User: The site on this acyl carrier protein from Micromonosporaceae mixes greasy and charged side chains across helices and loops. How can a nanobody bury the greasy ones without stranding a charge away from water? Here are the sequences.

Target: MTHDDDLLAIVRSAVAEVADGHPVTDDTPLIAERVVDSLSLLSLVARLEQRLPVRIGDSDVLPGNFASIRAIHRFLRDKISHAV

Starting nanobody: EVQLVESGGGLVQPGGSLRLSCAASGFSISIQLLAWFRQAPGKEREGVSGINTYVGSTYYADSVKGRFTISSDNAKNTVYLQMNSLRPEDTAVYYCARLVPFAGGSPSDSTVAYWGKGTLVTVSS

Co-folded model of the target and the binder:
């Protein structure tokens, strides 16, 4: 029933791990507020791929997909639902 | 540390049943692609069944459809393979696996991120 809540929790945790103490909400603009830069984005992607059944390619790394925790959650929900 | 530990294998007569368990530790199975593989002596390891625990969808190899059922229990962090109507041809070492995403329907060795240690199933009179 609440697998979606588990997914959101994983995203929050992964973002917190790369945020280096920066306060983050689900709607915090991660790129615009420099919570995530090019190096920490690679780390974030690696953490998500390690924990979730997803492969995040270069074509997936778009500002709209990684703009916030909420955006990442929406992107991953769609991707995992179509994973084989 | 990520671990997958299979249990429930053994000797069973043709037509019998066994239930295999795969206890996962070091990660949650709640949002994963998990699978059972088997390898009979002298044969390549083959995918038997798989589950996407996020949506609940399942896969079965044609040779086991209608006889085997994959399921999961998130509270116990365990995946099961119920094997009914067993045949001598089902004799193999059975492995639990955590998969990476892949294109196409059947899991293969190239889609496995982590293997369990295996449990032997022998179907013989």
């Amino acid at each position: 029933m609440t697998h979606d809540d588990d997914l959101l929790a994983i995203v929050r945790s992964a973002v917190a791990e790369v945020a280096d103490g920066h306060p983050v909400t689900d709607d915090t603009p991660l790129i615009a507020e420099r919570v995530v830069d090019s190096l920490s984005l690679l780390s974030l992607v690696a953490r998500l791929e390690q924990r979730l059944p997803v492969r995040i390619g270069d074509s997936d790394v778009l500002p709209g997909n990684f703009a916030s925790i909420r955006a990442i959650h929406r992107f991953l929900r769609d991707k995992i639902s179509h994973a084989v | 540390e990520v671990q997958l530990v299979e249990s429930g294998g053994g000797l069973v007569q043709p037509g019998g049943s066994l239930r295999l368990s795969c206890a996962a530790s070091g990660f949650s199975i709640s949002i994963q692609l998990l699978a059972w593989f088997r390898q009979a002596p002298g044969k390549e390891r083959e995918g038997v069944s798989g589950i996407n625990t996020y949506v609940g969808s399942t896969y079965y190899a044609d040779s086991v459809k209608g006889r085997f059922t994959i399921s999961s229990d998130n509270a116990k962090n365990t995946v099961y393979l119920q094997m009914n109507s067993l045949r001598p041809e089902d004799t193999a070492v059975y492995y639990c696996a955590r998969l990476v995403p892949f294109a196409g329907g059947s899991p293969s060795d190239s889609t496995v991120a982590y293997w369990g240690k295996g449990t032997l199933v022998t179907v013989s009179s």

Model: That depends on shape as well as chemistry, which we can examine one step at a time, comparing each variant with the running best. All structures and binding outcomes here are predicted, and none is measured. Substitutions are always in the nanobody, whose residues are numbered sequentially rather than by an antibody scheme.

User: What happens with Q32K and L33V in CDR1?

Model: Q32 hydrogen-bonds to the backbone of target R51, and L33 rests against target P53, A83 and V84. Predicted affinity decreases sharply, and no reliable complex emerges. Lysine may sit poorly near arginine, or valine may be too short, but the pairing hides which matters.

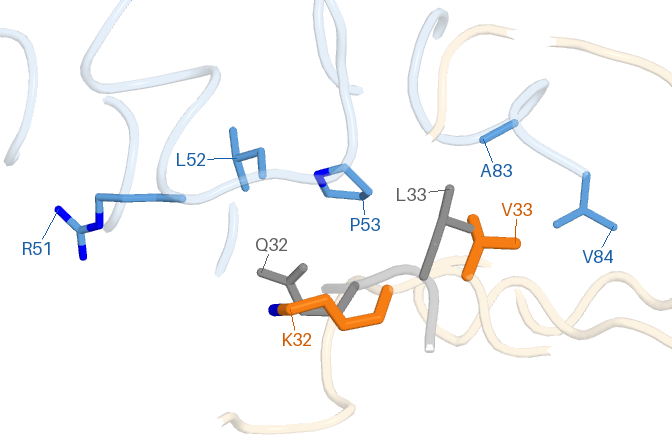
Q32K and L33V near target R51, P53, A83 and V84, with old side chains gray, new ones orange and target residues blue. In every panel, a dashed line is a polar contact in that particular model; a bond that most other predictions lack is treated as absent in the text.

User: What about F102G in CDR3?

Model: The F102 ring lies against V84, the target's terminal residue. Removing it is expected to enhance affinity greatly, and this becomes the running best. Glycine makes no lasting contact, but binder P101 now reaches target A83 and binder P107 reaches V84. The bulky ring probably kept the loop from settling.

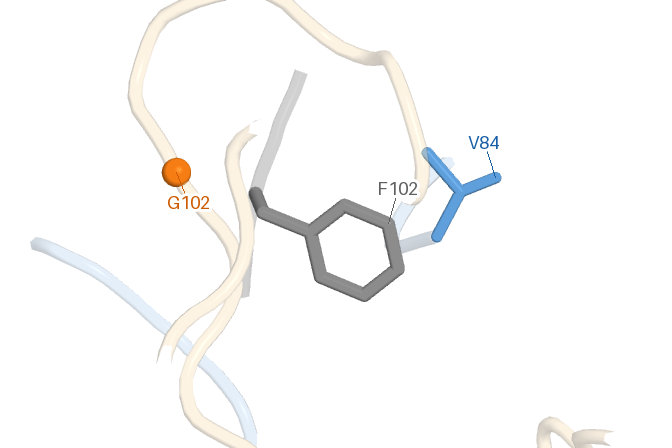
F102G beside target V84.

User: And L33M on its own?

Model: L33 covers the nonpolar patch of target P53, A83 and V84. With methionine, the design is far less likely to bind, by the model. The new side chain misses V84, and the hydrogen bond to target H3 passes from binder N74 to the backbone of binder S30. Leucine's particular shape seems to matter beyond its greasiness.

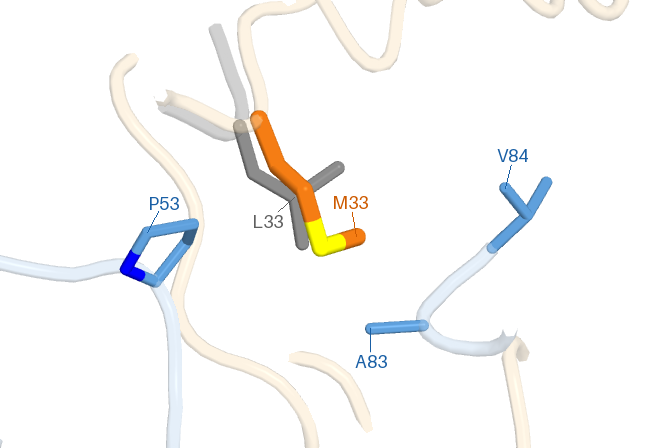
L33M with target P53, A83 and V84.

User: Suppose I31A, L33V and G105A come together.

Model: In CDR1, I31 nestles among target D6, L7, L52, P53 and I80, and L33 covers its patch. G105 in CDR3 grazes target V84. The trio is expected to reduce affinity severely, and no trustworthy arrangement is found. Shortening both hydrophobic side chains plausibly leaves gaps, though G105A may contribute.

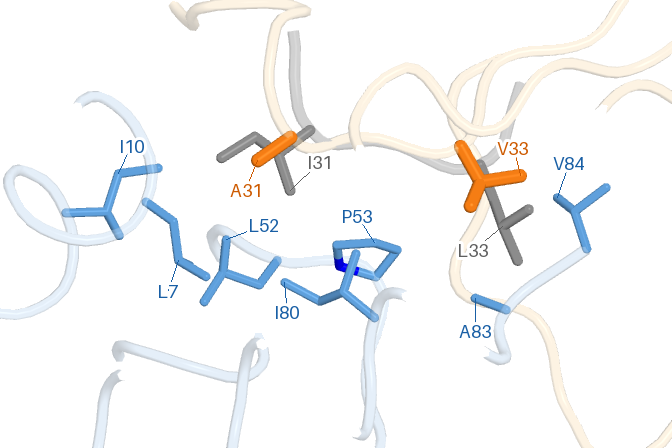
I31A and L33V among target L7, L52, P53, I80 and A83.

User: How does V100E fare?

Model: V100 in CDR3 only brushes target V54 and R55. Predicted affinity decreases by a wide margin. Glutamate does form a salt bridge with R55, but binder P101 loses target A83 and binder P107 loses V84. The ion pair may not repay the disturbed loop and the cost of taking a charge out of water.

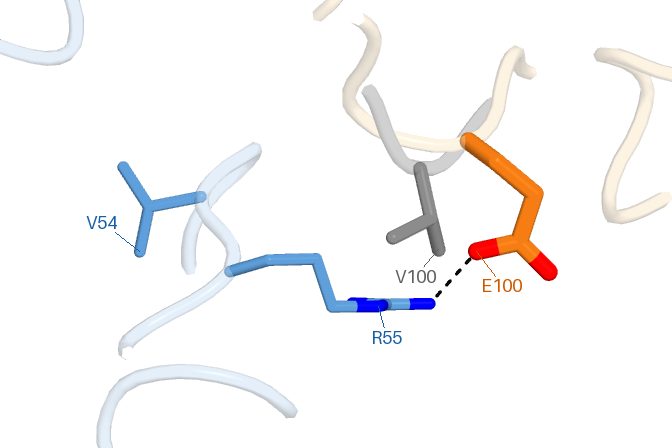
V100E near target V54 and R55.

User: What do Y54P and T111I do?

Model: Y54 in CDR2 lies against target H3, L7, R77 and I80 and hydrogen-bonds to D4. T111 in CDR3 skims target R55. This variant is much less likely to bind, by the model, and cannot be placed with confidence. Proline removes a broad contact surface and constrains the backbone, making it the likelier cause, though it is not isolated.

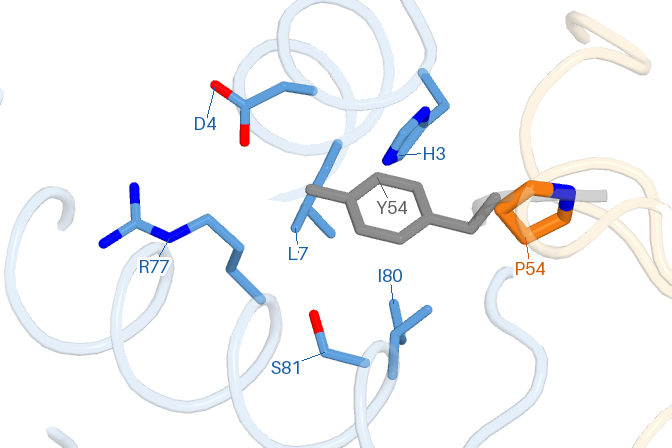
Y54P with target H3, D4, L7, R77 and I80.

User: How about L33H with R98Y?

Model: L33 meets target P53, A83 and V84, while R98 in CDR3 hydrogen-bonds to the backbone of target Q50. A large decrease in predicted affinity follows, with no dependable binding geometry. Histidine brings polarity to a nonpolar patch, and tyrosine may not reproduce arginine's bond. Either could be responsible.

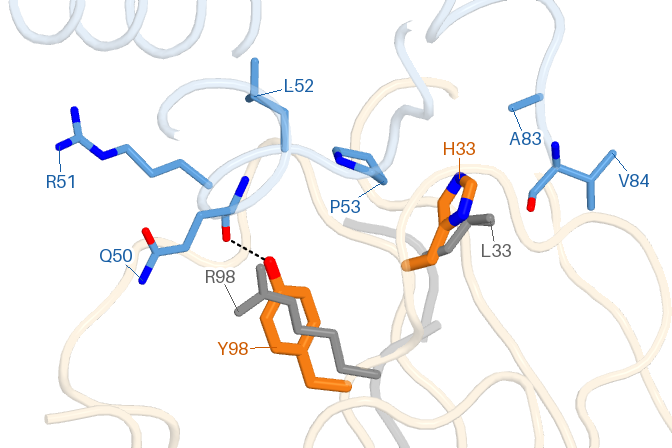
L33H and R98Y near target Q50, P53, A83 and V84.

User: What if I31F is paired with T53Y?

Model: Binder I31 sits in the cluster around target L7, L52 and I80, and T53 in CDR2 lightly touches target H3. The pair is expected to reduce affinity heavily, and the complex is left unresolved. One or both rings may be too large for the space.

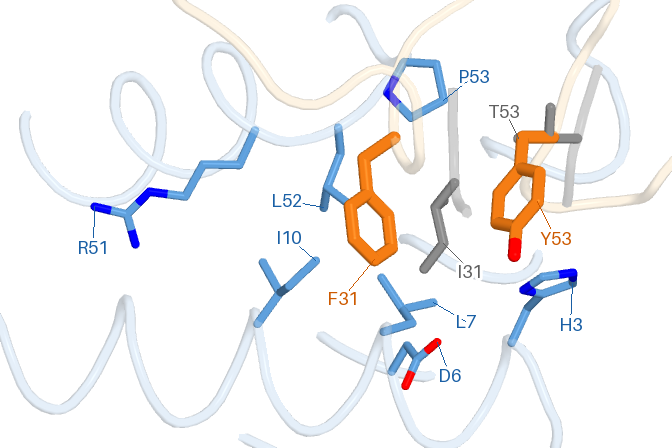
I31F and T53Y near target H3, D6, L7 and L52.

User: And L33I, Y54R and Y59W?

Model: Binder L33 covers target P53, A83 and V84, and binder Y54 spans target H3 to I80. Y59 in CDR2 has no consistent partner. Predicted affinity decreases steeply, without a credible pose. Isoleucine branches closer to the backbone than leucine, and arginine would bring positive charge near target R77, but the effects cannot be separated.

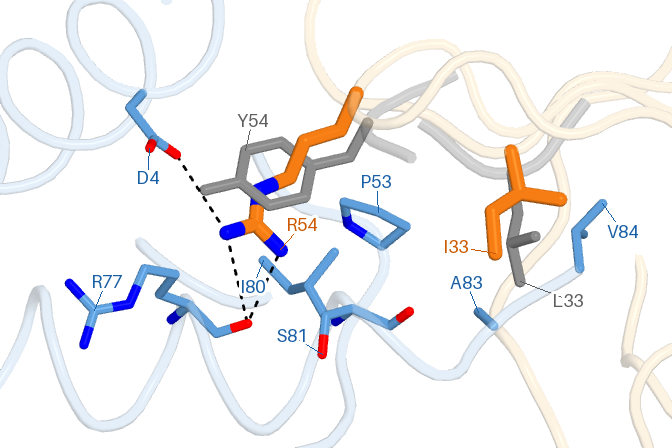
L33I and Y54R near target P53, R77, I80 and A83.

User: What about Y54R with S106A?

Model: Binder Y54 contacts target L7, R77 and I80 among others, whereas S106 in CDR3 just grazes target V84. By the model, the design is far less likely to bind, and its placement is uncertain. Y54R recurring with a mild partner suggests that a cation suits this partly greasy spot poorly.

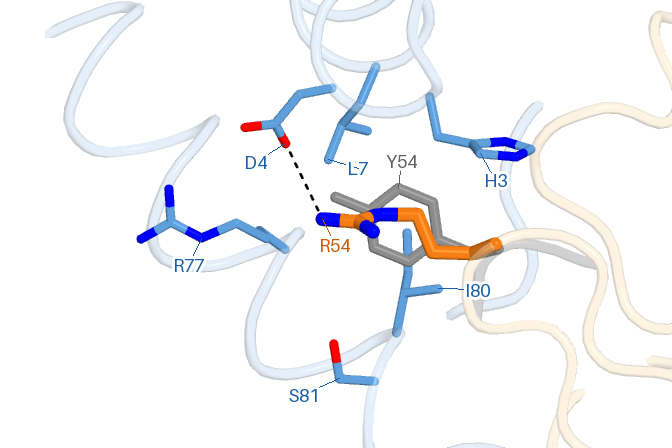
Y54R with target D4, L7, R77 and I80.

User: How do L33N and P107E turn out?

Model: Binder L33 lies on target P53, A83 and V84, and P107 in CDR3 also leans on V84. The combination is expected to reduce affinity substantially. Asparagine keeps only P53, glutamate lies against target H82 and A83, and binder P101 loses A83. Polar groups probably cover this nonpolar end of the target less well.

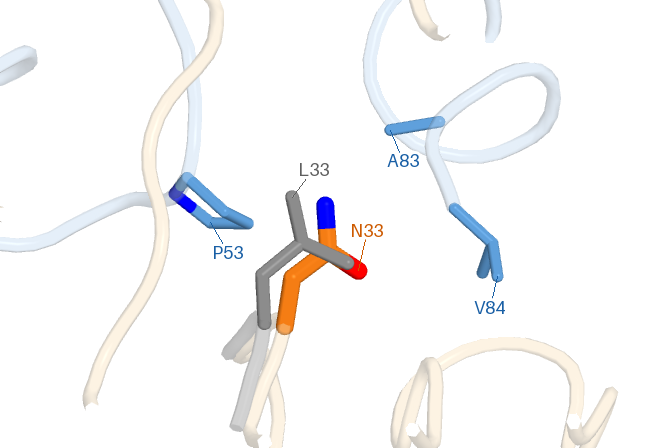
L33N with target P53, A83 and V84.

User: What comes of S30K with P101I?

Model: S30 in CDR1 brushes target H3 and D6, and P101 in CDR3 rests on target P53, V54 and A83. Predicted affinity increases, and both substitutions enter the running best.

K30 stays peripheral. I101 forms backbone-to-backbone hydrogen bonds with target P53 and R55 and nestles against K79, I80 and A83. Binder Y54 and V100 gain contacts, while binder I31, N74 and P107 lose some. Unlike proline, isoleucine has a backbone NH to donate, so P101I is the likelier source of the gain, though it is never tested alone.

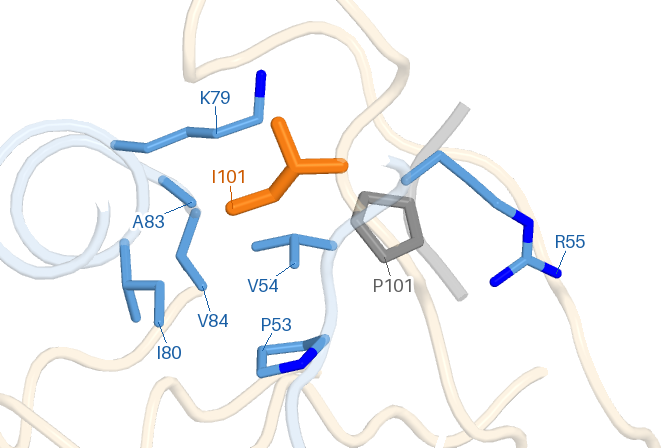
P101I with target P53, R55, K79, I80 and A83.

User: What about S57H, S110V and A113E?

Model: S57 in CDR2 skims target A83 and V84. In CDR3, S110 has no regular contact and A113 grazes target R55. This design is more likely to bind, by the model, and becomes the running best.

E113 forms a salt bridge with R55, while H57 and V110 only brush the target. Binder V100 and I101 gain target V54, and binder N74 regains H3, though R98 loses its bond to target Q50. Position 113 may offer a route to R55 that spares the loop's packing, but the credit belongs to the set.

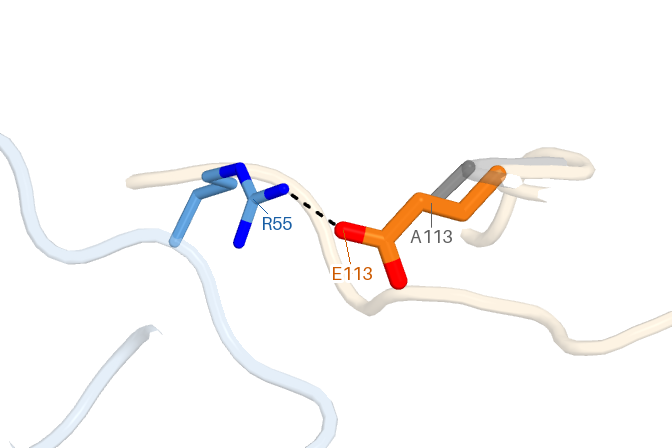
A113E beside target R55.

User: And G102Q?

Model: Binder G102 now hydrogen-bonds through its backbone to target K79. Predicted affinity is essentially unchanged, so glycine stays. Glutamine loses that bond and only grazes target R55 and K79. A flexible side chain seems tolerable, suggesting that the earlier gain came from removing phenylalanine more than from glycine itself.

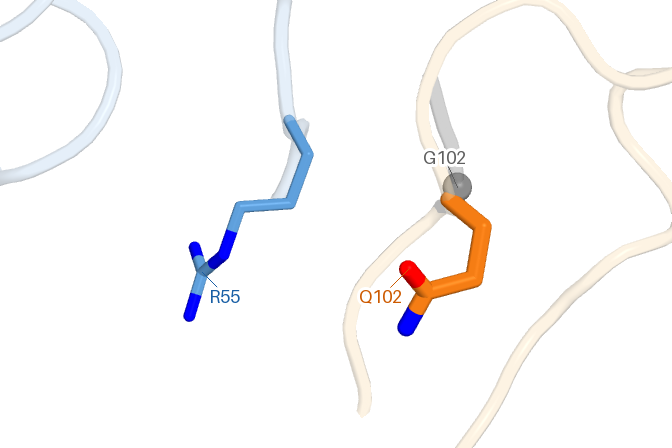
G102Q near target R55.

User: What happens with I31L, Q32V and G104Y?

Model: Binder I31 touches target D6, L7, L52 and I80, Q32 bonds to the target R51 backbone, and the G104 backbone in CDR3 bonds to target D60. Together they are expected to reduce affinity markedly.

Leucine misses I80, and valine cannot make glutamine's hydrogen bond. Tyrosine keeps the D60 bond and adds packing against target S59 and D60, but binder N74, A103 and P107 each lose contact. The losses apparently outweigh the added surface.

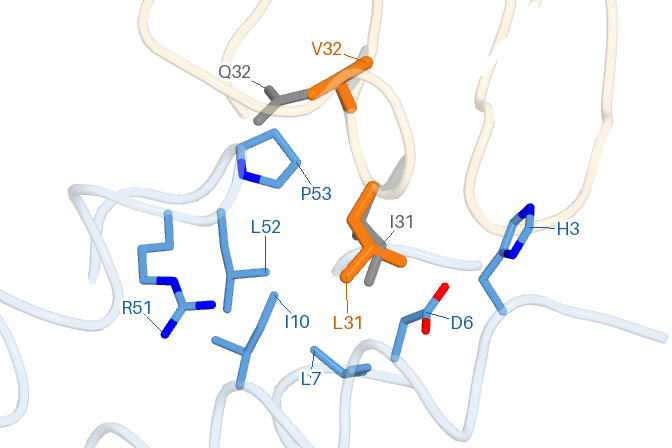
I31L and Q32V near target D6, L7, R51 and L52.

User: How about N52L and Y54Q in CDR2?

Model: Binder N52 hydrogen-bonds to the backbone of target I80 and A83. Binder Y54 bonds to target H3 and D4 and also lies against L7, R77, I80 and S81. Predicted affinity decreases drastically.

Leucine cannot supply N52's bonds, and glutamine shifts to target H3 and D6. Despite new contacts elsewhere, binder I31 loses target I80 and binder L33 loses A83. The nanobody seems to lose its grip on the end of that helix.

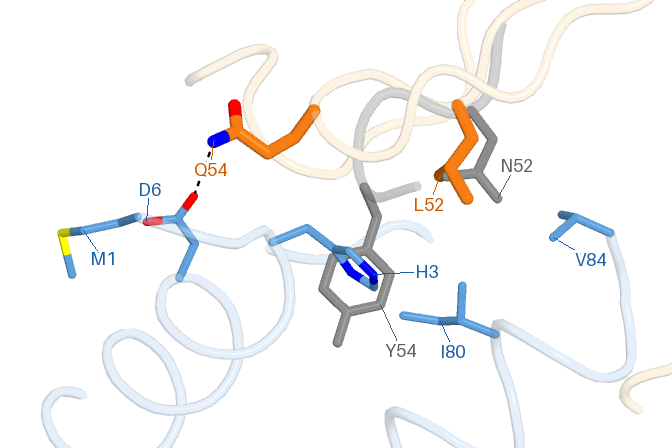
N52L and Y54Q near target H3, D6, I80 and V84, with the old binder laid onto the new pose.

User: And Y54L with Y59Q?

Model: Binder Y54 has that same broad footprint, and Y59 just reaches target V84. By the model, this variant is about as likely to bind, and it is not carried forward. Leucine keeps the backbone bond to target H3 and contact with H3, L7 and I80, while Q59 settles against V84. Binder I31 loses I80. Nonpolar coverage may matter more than tyrosine's bond to D4, unless Q59 is compensating.

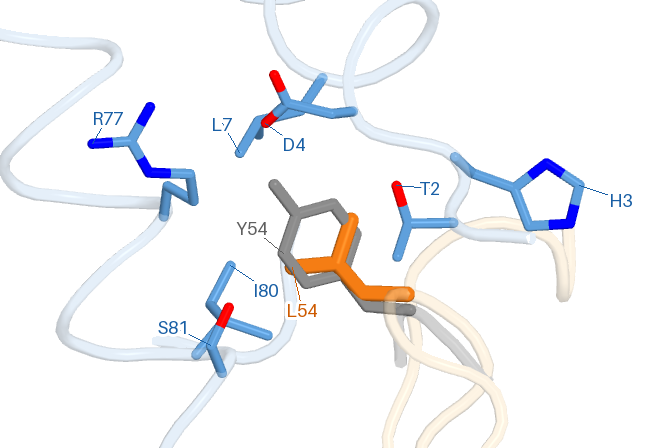
Y54L with target H3, D4, L7 and I80.

User: What do I31Y, T53S and L99F do?

Model: Binder I31 sits against target D6, L7, L52 and I80. Binder T53 brushes target H3, and L99 in CDR3 brushes target P53. The set is expected to reduce affinity greatly, and no convincing complex forms. As with I31F, a ring may crowd the cluster, although the accompanying substitutions leave that unproven.

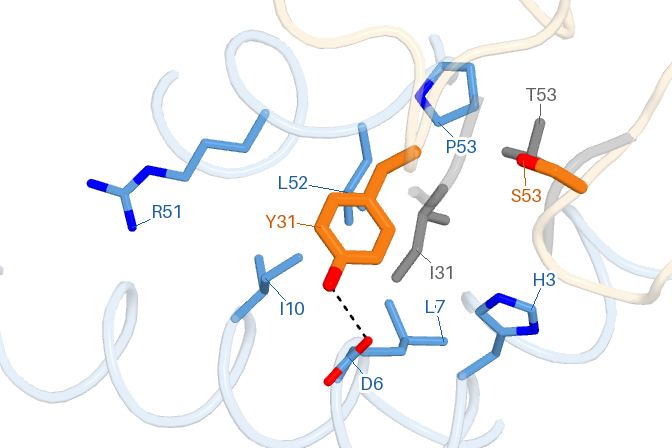
I31Y and T53S near target H3, D6, L7 and L52.

User: What about V100L with I101F?

Model: Binder V100 lies along target P53, V54 and R55. Binder I101 bonds to the backbone there and contacts target V54, K79, I80 and A83. Predicted affinity decreases considerably.

The backbone bonds survive, but phenylalanine loses K79 and I80, and leucine loses R55. Binder Y54, G102 and A103 also shed contacts. The larger side chains probably keep CDR3 from seating closely.

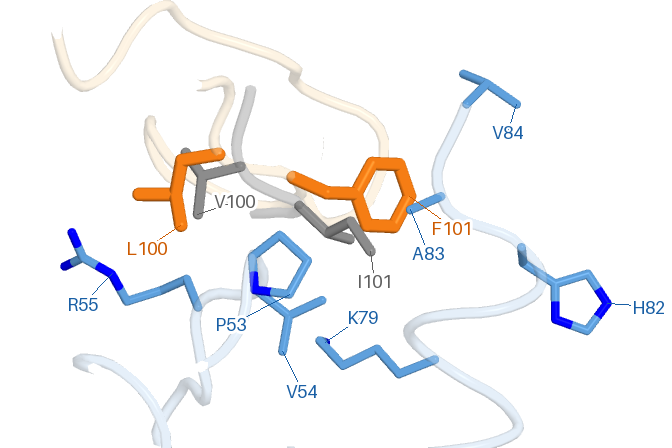
V100L and I101F with target P53, V54, R55, K79 and A83.

User: Which design comes out best overall, and what does this target want?

Model: The best carries S30K, S57H, P101I, F102G, S110V and A113E. Its predicted affinity is far above that of the start, and its interface is modelled with confidence.

Final nanobody: EVQLVESGGGLVQPGGSLRLSCAASGFSIKIQLLAWFRQAPGKEREGVSGINTYVGHTYYADSVKGRFTISSDNAKNTVYLQMNSLRPEDTAVYYCARLVIGAGGSPSDVTVEYWGKGTLVTVSS

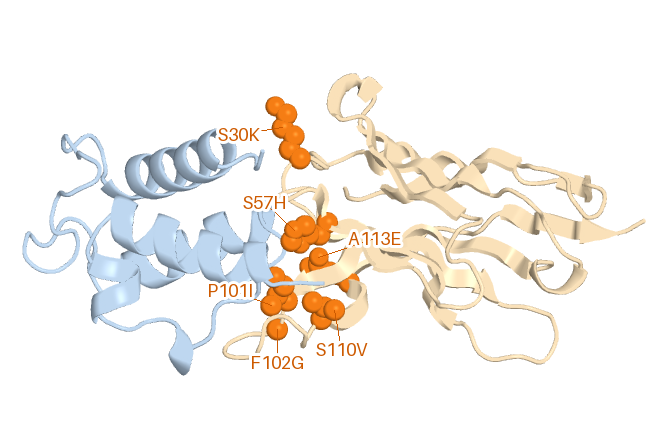
The whole final complex, with the target pale blue, the binder pale orange and side chains that differ from the start as orange spheres.

The predictions favor closely fitted aliphatic side chains: binder I31 against target L7, L52 and I80, binder L33 on target P53, A83 and V84, and binder V100 and I101 along target P53 to R55. Binder position 54 suits tyrosine, or apparently leucine, over target L7 and I80.

They also favor hydrogen bonds to the target's backbone, from the amide side chains of binder Q32 and N52 and from the main chain at 101. An acid at binder 113 pairs with target R55 in the best design.

The clearest things to avoid are phenylalanine at binder 102, methionine at 33 and glutamate at 100, each tested alone. Evidence from combined substitutions also argues against other replacements at 31 and 33, arginine, glutamine or proline at 54, and extra bulk at 100 and 101. In these predictions, a new contact is worth little if it unseats those around it.